The surface that this binder covered on its target, an ArsR family transcriptional regulator from Thermotoga, was a largely hydrophobic stretch of helices bordered by a few loop residues. The binder was a 71-residue minibinder that laid two helices across it.

Target: MMNPTRLRILLLLSKKDMCVGKIAEILRMDQSAVSAQLKVLRHLNLVKAKRHGRYMRYKLNNKHVRNILREGFKYVLKTSQ

Starting binder: MKKKKEIRKELEEIFFKFAEKFIDFVARINKLLKQGKITKKDYEKLVEKQYKKARKDLKKKFEEFARKAQQ

The predicted pose of the binder on its target:
Amino acid sequence: MMNPTRLRILLLLSKKDMCVGKIAEILRMDQSAVSAQLKVLRHLNLVKAKRHGRYMRYKLNNKHVRNILREGFKYVLKTSQ
Amino acid sequence: MKKKKEIRKELEEIFFKFAEKFIDFVARINKLLKQGKITKKDYEKLVEKQYKKARKDLKKKFEEFARKAQQ
């Protein structure tokens, strides 16, 4: 079952691939808490991690998940204006 | 100001609720694919079918909310 924190992480990754530190910064969460959530998401095959220099960058593993997150949230922003 | 923030918050709840349902579905069939219980072709067909349904349902719900918010 998806919790709100995992959904917010997935929403961020729908916009751009990111490392743990950047995700934690944007969400104002501890890096350890974000890392724990990403571990679950990786086990569910919803995200994958790739080495980029000294950092791990996470990305979404499914285009339909990315599309529904991007399209749906754009509508939220547009409608609430 | 307060009404706009409240509308945005309610729209976000609707969005996340629908996204959660779809993403939970994808996670479940990811498991089936990994276990070899469905083929990759079946996986992509099932995900696309559910994606189309989720997108339509979400759009319909957003439109219903928008109509009520204008009253």

Every structure and effect here came from computational prediction of the interface, and none was measured. Each candidate carried substitutions in the binder and was compared with the template, meaning the best design so far, initially the starting sequence.

The first candidate, R8->E/F16->H, was predicted to be very harmful. On the first helix, E8 still touched target S80, but H16 kept only target L7, whereas phenylalanine had also reached target R8 and L11. A smaller, more polar ring may have covered this patch poorly, although the charge reversal at position 8 could also have mattered.

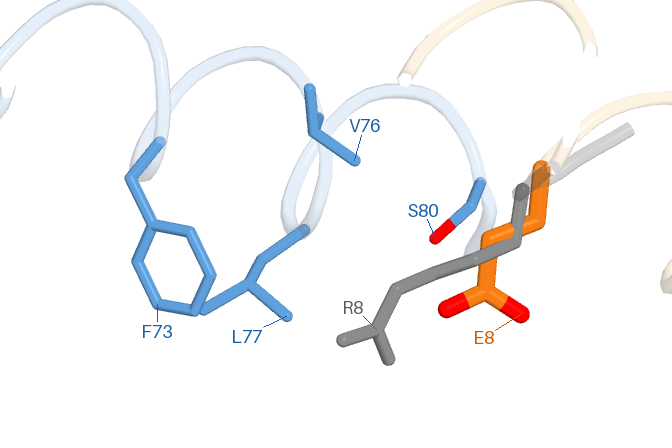
R8->E near target F73, V76, L77 and S80, with the old side chain gray, the new one orange and target residues blue. These views use one predicted model apiece and draw its polar contacts as dashes; the discussion ignores those that don't recur across predictions.

E48->A/R55->S, on the second helix, was predicted to be harmless. Position 48 only grazed target H64 either way, and serine replaced the salt bridge from R55 to target E71 with a hydrogen bond. That charge pair seemed dispensable, but with no gain the template stayed.

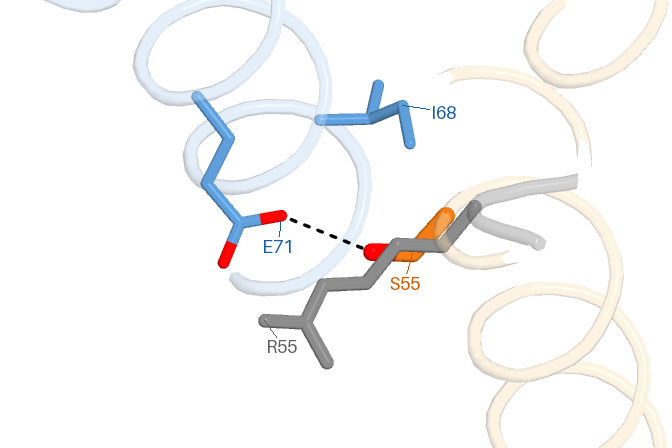
R55->S beside target I68 and E71.

For N30->Y/Y51->V, the prediction was strongly harmful. N30 had hydrogen bonded to the backbone of target L44 and N45, while tyrosine merely leaned on N45. Y51 had covered target H64, N67 and I68 and hydrogen bonded to E71, but the short valine reached only H64. Both helices lost polar anchors, so the blame could not be assigned to one.

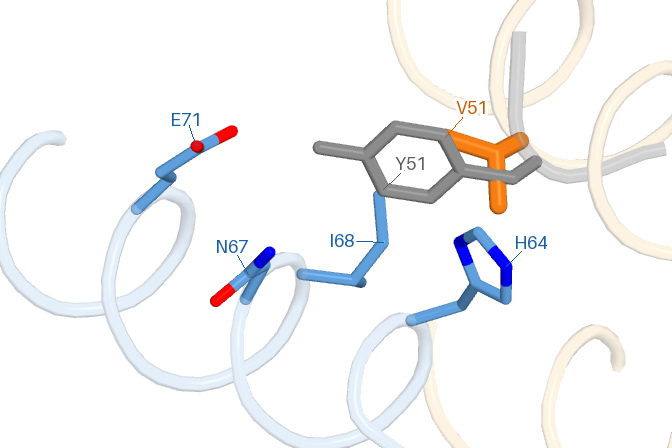
Y51->V with target H64, N67, I68 and E71.

R55->K/E63->A came out as harmless in the prediction and was not adopted. Lysine kept the positive charge but not the salt bridge to target E71, and binder Y51 lost its bond to E71 too. Alanine gave up only a faint contact with target Y75. Again, pairing with E71 appeared optional.

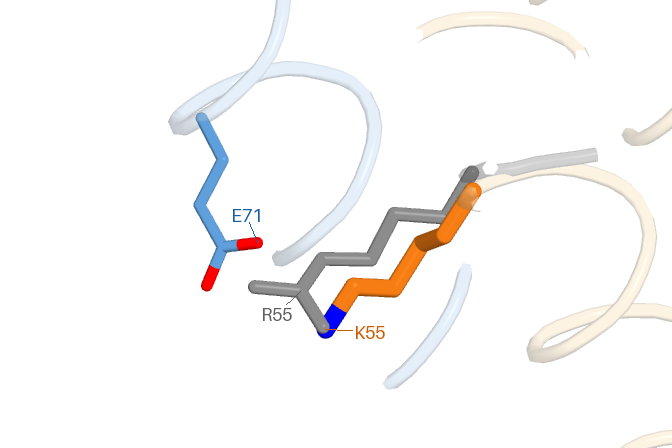
R55->K near target E71.

F22->V/F62->Y was predicted to do serious harm. F22, on the first helix, had spanned target H64, V65 and I68, of which valine retained only I68. On the second helix, Y62 kept target Y75 but lost V76, and binder L11 also slipped off V76 and S80. Either the lost bulk or the added hydroxyl could have loosened the hydrophobic packing.

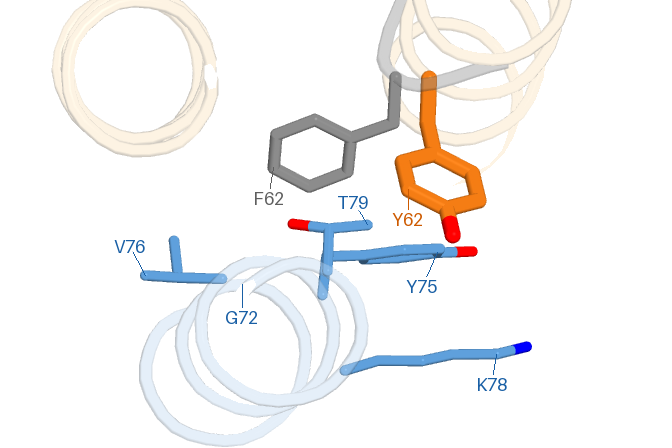
F62->Y among target G72, Y75, V76, K78 and T79.

A very harmful effect was also predicted for F22->L/A27->R. Leucine, like valine, reached only target I68, suggesting that hydrophobicity alone could not replace the flat ring. R27 still touched target L44, but put a long, charged side chain where a methyl group had sufficed.

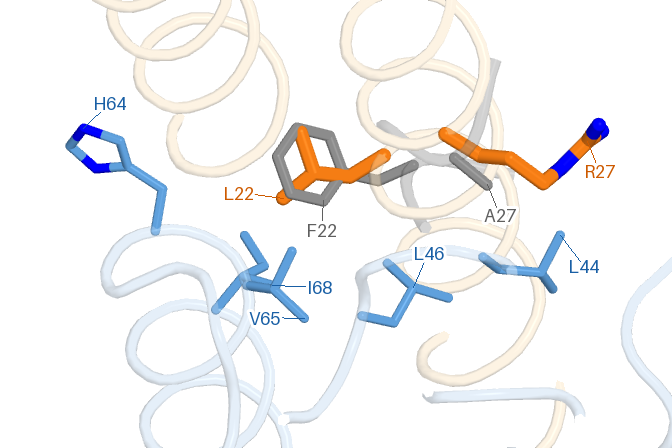
F22->L/A27->R with target L44, L46, H64, V65 and I68.

The candidate E20->M/A27->P was predicted to be severely harmful. Methionine added target N3 to the existing contacts with M2 and L7, and proline added target L46 to L44. However, binder F15 and F16 both lost target L11, and binder V26 lost V65. Proline lacks the amide hydrogen that a helix needs, so it may have distorted the first helix.

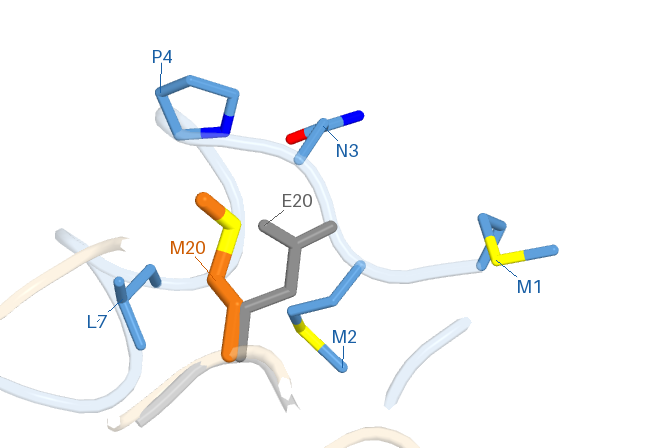
E20->M beside target M1, M2, N3, P4 and L7.

F15->Y/F16->W was predicted to be harmful. F15 had sat among target L11, L69, G72, F73 and V76. Tyrosine gained a hydrogen bond to the L69 backbone but lost L11, while W16 held target L7 and L11 and lost target R8. The two larger rings may have crowded an already filled site.

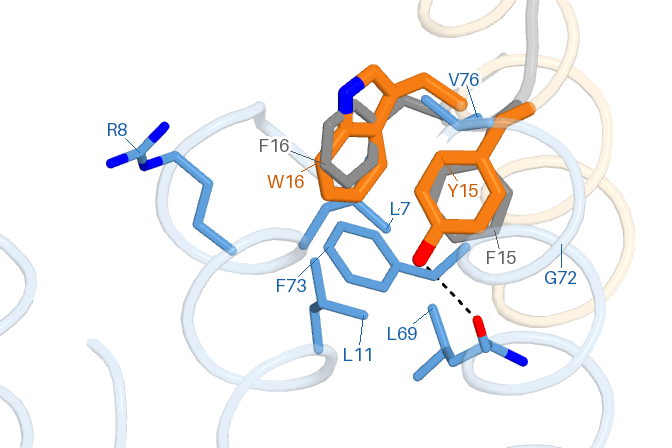
F15->Y/F16->W against target L7, R8, L11, L69, G72, F73 and V76.

With A27->Y/F62->R, the predicted harm was large. Tyrosine reached nothing beyond target L44 despite its size. Arginine hydrogen bonded to target Y75 but left V76, and binder L11 came away from V76, T79 and S80. As with tyrosine at 62, a polar group there coincided with poorer coverage of V76.

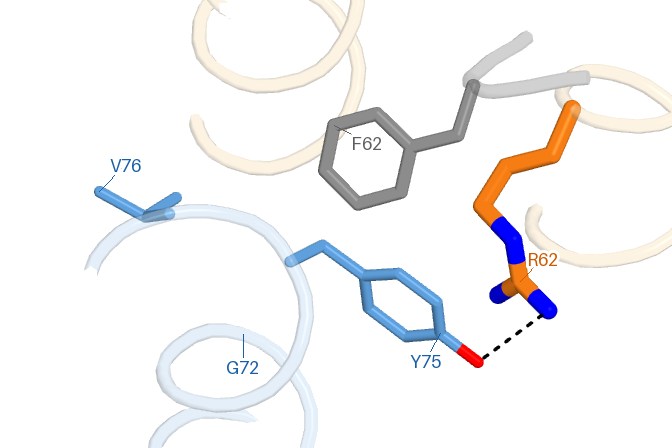
F62->R near target G72, Y75 and V76.

E12->L/E20->A was predicted to be helpful and became the new template. On the first helix, E12 had touched only target F73, whereas leucine covered both F73 and V76. Alanine kept target L7 and let go of M2. Both substitutions removed a carboxylate from beside nonpolar side chains, which plausibly made burial less costly, though their separate contributions were unknown.

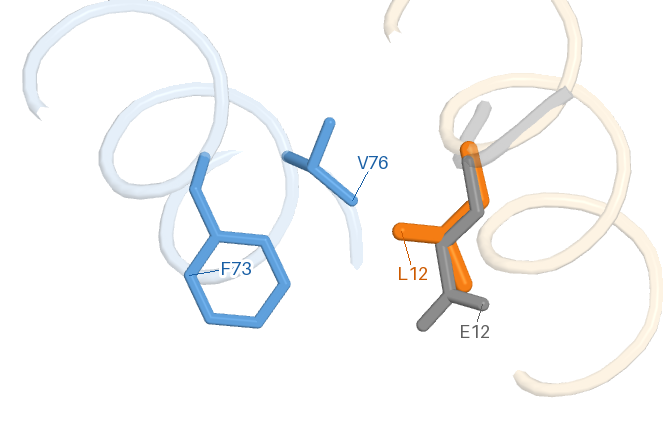
E12->L against target F73 and V76.

On that template, L12->V/A20->V was predicted to be harmful. V12 lost target F73 and scarcely reached V76, and V20 touched target M2 instead of L7. Valine was probably too short at 12, and its branching close to the backbone also suits helices less well than leucine or alanine.

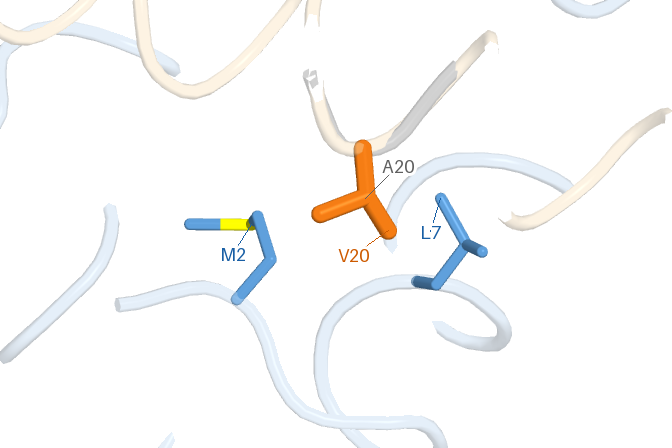
A20->V beside target M2 and L7.

The prediction for R8->K/F62->M was harmless, leaving the template unchanged. Lysine stayed against target S80 without the hydrogen bond that arginine made in this template. Methionine preserved contact with both target Y75 and V76, which tyrosine and arginine had not. Position 62 thus seemed to need nonpolar bulk more than a ring.

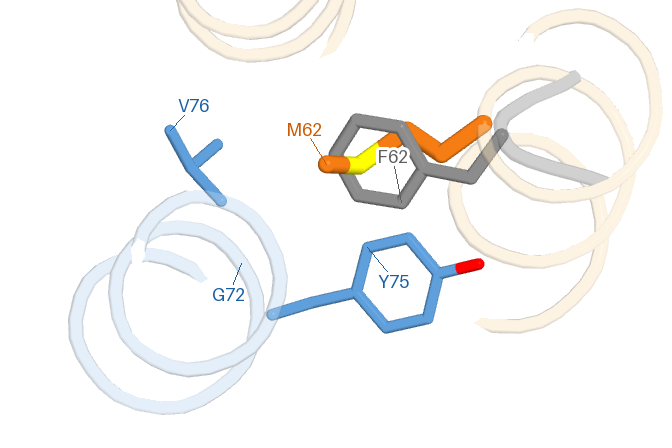
F62->M with target G72, Y75 and V76.

D24->P/E48->A was predicted to be harmful. D24 had touched target M1 and M2 and hydrogen bonded to the M2 backbone, while proline kept only a nonpolar contact with M2. A48 lost a hydrogen bond to target H64 present in this template. Since E48->A had been tolerated earlier, the mid-helix proline was the likelier cause.

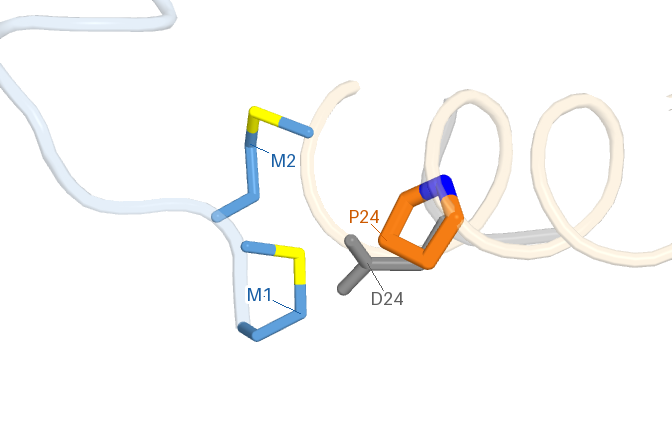
D24->P next to target M1 and M2.

For F22->W/F62->M, the predicted effect was very harmful. M62 again held target Y75 and V76 and had already been tolerated on this template, which pointed to tryptophan. W22 lost target H64 and V65 and kept only I68, just as the smaller replacements had. This site apparently selected for the shape of phenylalanine.

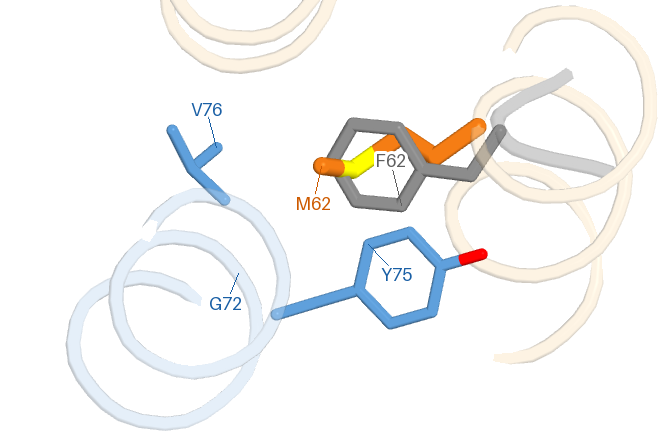
F62->M alongside target G72, Y75 and V76.

A19->Y/F22->V was likewise predicted to be highly harmful. A19, on the first helix, had only brushed target L69. Tyrosine reached target I68 and G72 and hydrogen bonded to the I68 backbone, but V22 lost all stable contact with the target. A new ring one turn away did not make up for the missing one.

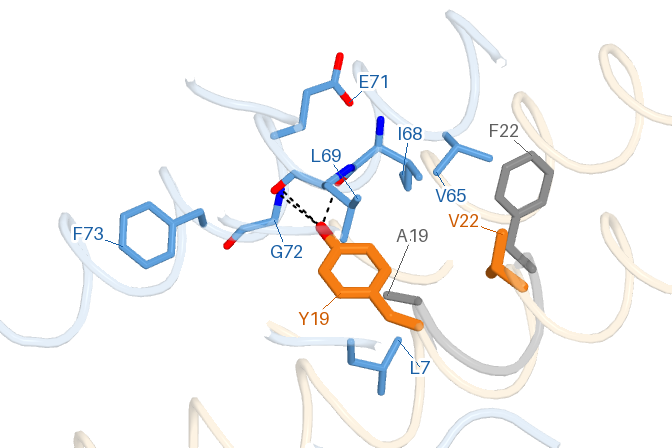
A19->Y/F22->V amid target L7, V65, I68, L69, E71, G72 and F73.

R8->N/F16->Y was predicted to be harmless and was not carried forward. Asparagine kept contact and a hydrogen bond with target S80, now involving backbone, and tyrosine rested on target L7 as phenylalanine did in this template. Position 8 therefore did not seem to need a positive charge, and position 16 had room for a hydroxyl.

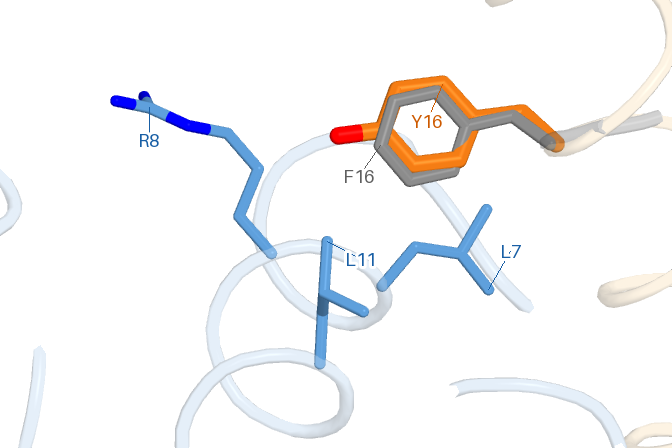
F16->Y near target L7, R8 and L11.

Y51->R/R55->E was predicted to have a harmful effect. R51 hydrogen bonded to target H64 and still touched I68, but lost N67 and E71. E55 lay against I68, placing a negative charge near target E71 where the salt bridge had been. Because losing that bridge had been tolerated before, the missing tyrosine or charge repulsion seemed the better explanation.

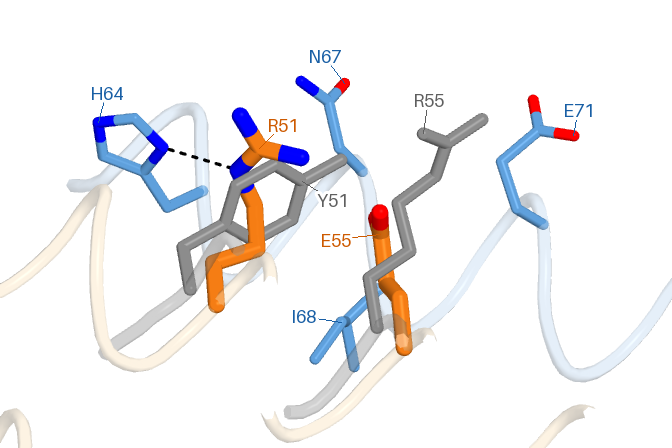
Y51->R/R55->E facing target H64, N67, I68 and E71.

F18->E/K59->F was predicted to be helpful, and both substitutions entered the template. Position 18, on the first helix, made no lasting target contact with either side chain. K59 had none in the template either, but phenylalanine extended the second helix's footprint onto target E71 and Y75. Binder L11 and E63 also gained contact with Y75, the latter with a hydrogen bond. Enclosing that tyrosine probably drove the gain, although an indirect effect of E18 was not excluded.

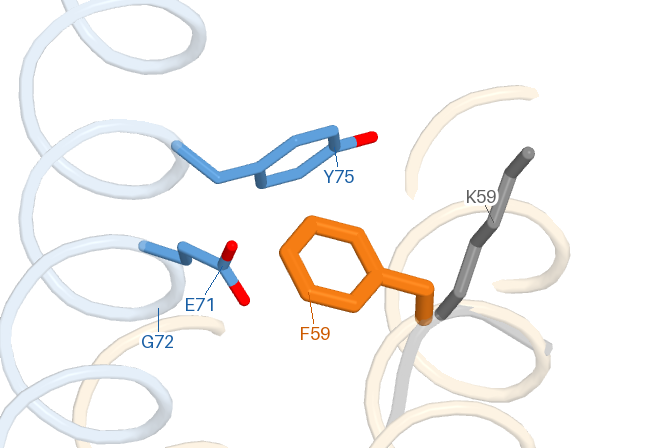
K59->F with target E71, G72 and Y75.

That candidate was the best overall. It carried E12->L/F18->E/E20->A/K59->F and was predicted to be far better than the start, with a confidently modelled interface.

Final binder: MKKKKEIRKELLEIFFKEAAKFIDFVARINKLLKQGKITKKDYEKLVEKQYKKARKDLFKKFEEFARKAQQ

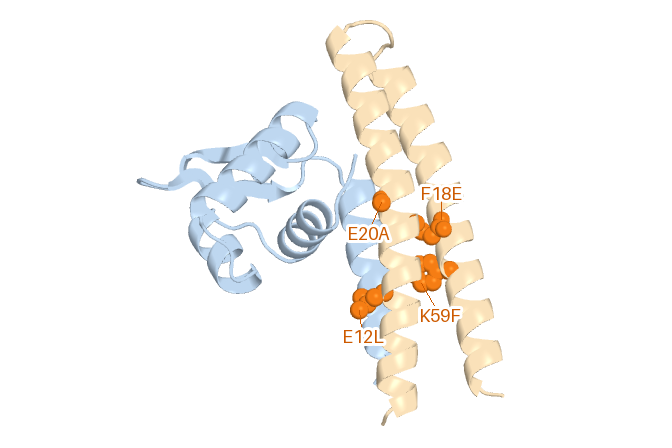
The whole final complex, with the target pale blue, the binder pale orange and side chains that differ from the start as orange spheres.

Taken together, the predictions favored a hydrophobic core built around binder F15, among target L11, L69, G72, F73 and V76, and binder F22, across target H64, V65 and I68. Every candidate that replaced F22 fared far worse, although each carried a second substitution. Binder L11, I23 and V26 filled out this core but were never varied. Around it, the favored choices were leucine at 12 for target F73 and V76, phenylalanine or tyrosine at 16 and alanine at 20 for target L7, and alanine at 27 for target L44. Target Y75 and V76 were best covered by phenylalanine at binder 59 together with phenylalanine or methionine at 62.

At the rim, the predictions favored keeping binder D24 and N30, which hydrogen bonded to target backbone, and Y51, which combined ring contacts with a bond to target E71. Binder positions 8 and 55 accepted several polar residues, though glutamate at either appeared only in poorer candidates. The things to avoid were prolines within the first helix, bulky residues at 27, polar groups at 62, and trading well-fitted nonpolar contacts for a new hydrogen bond.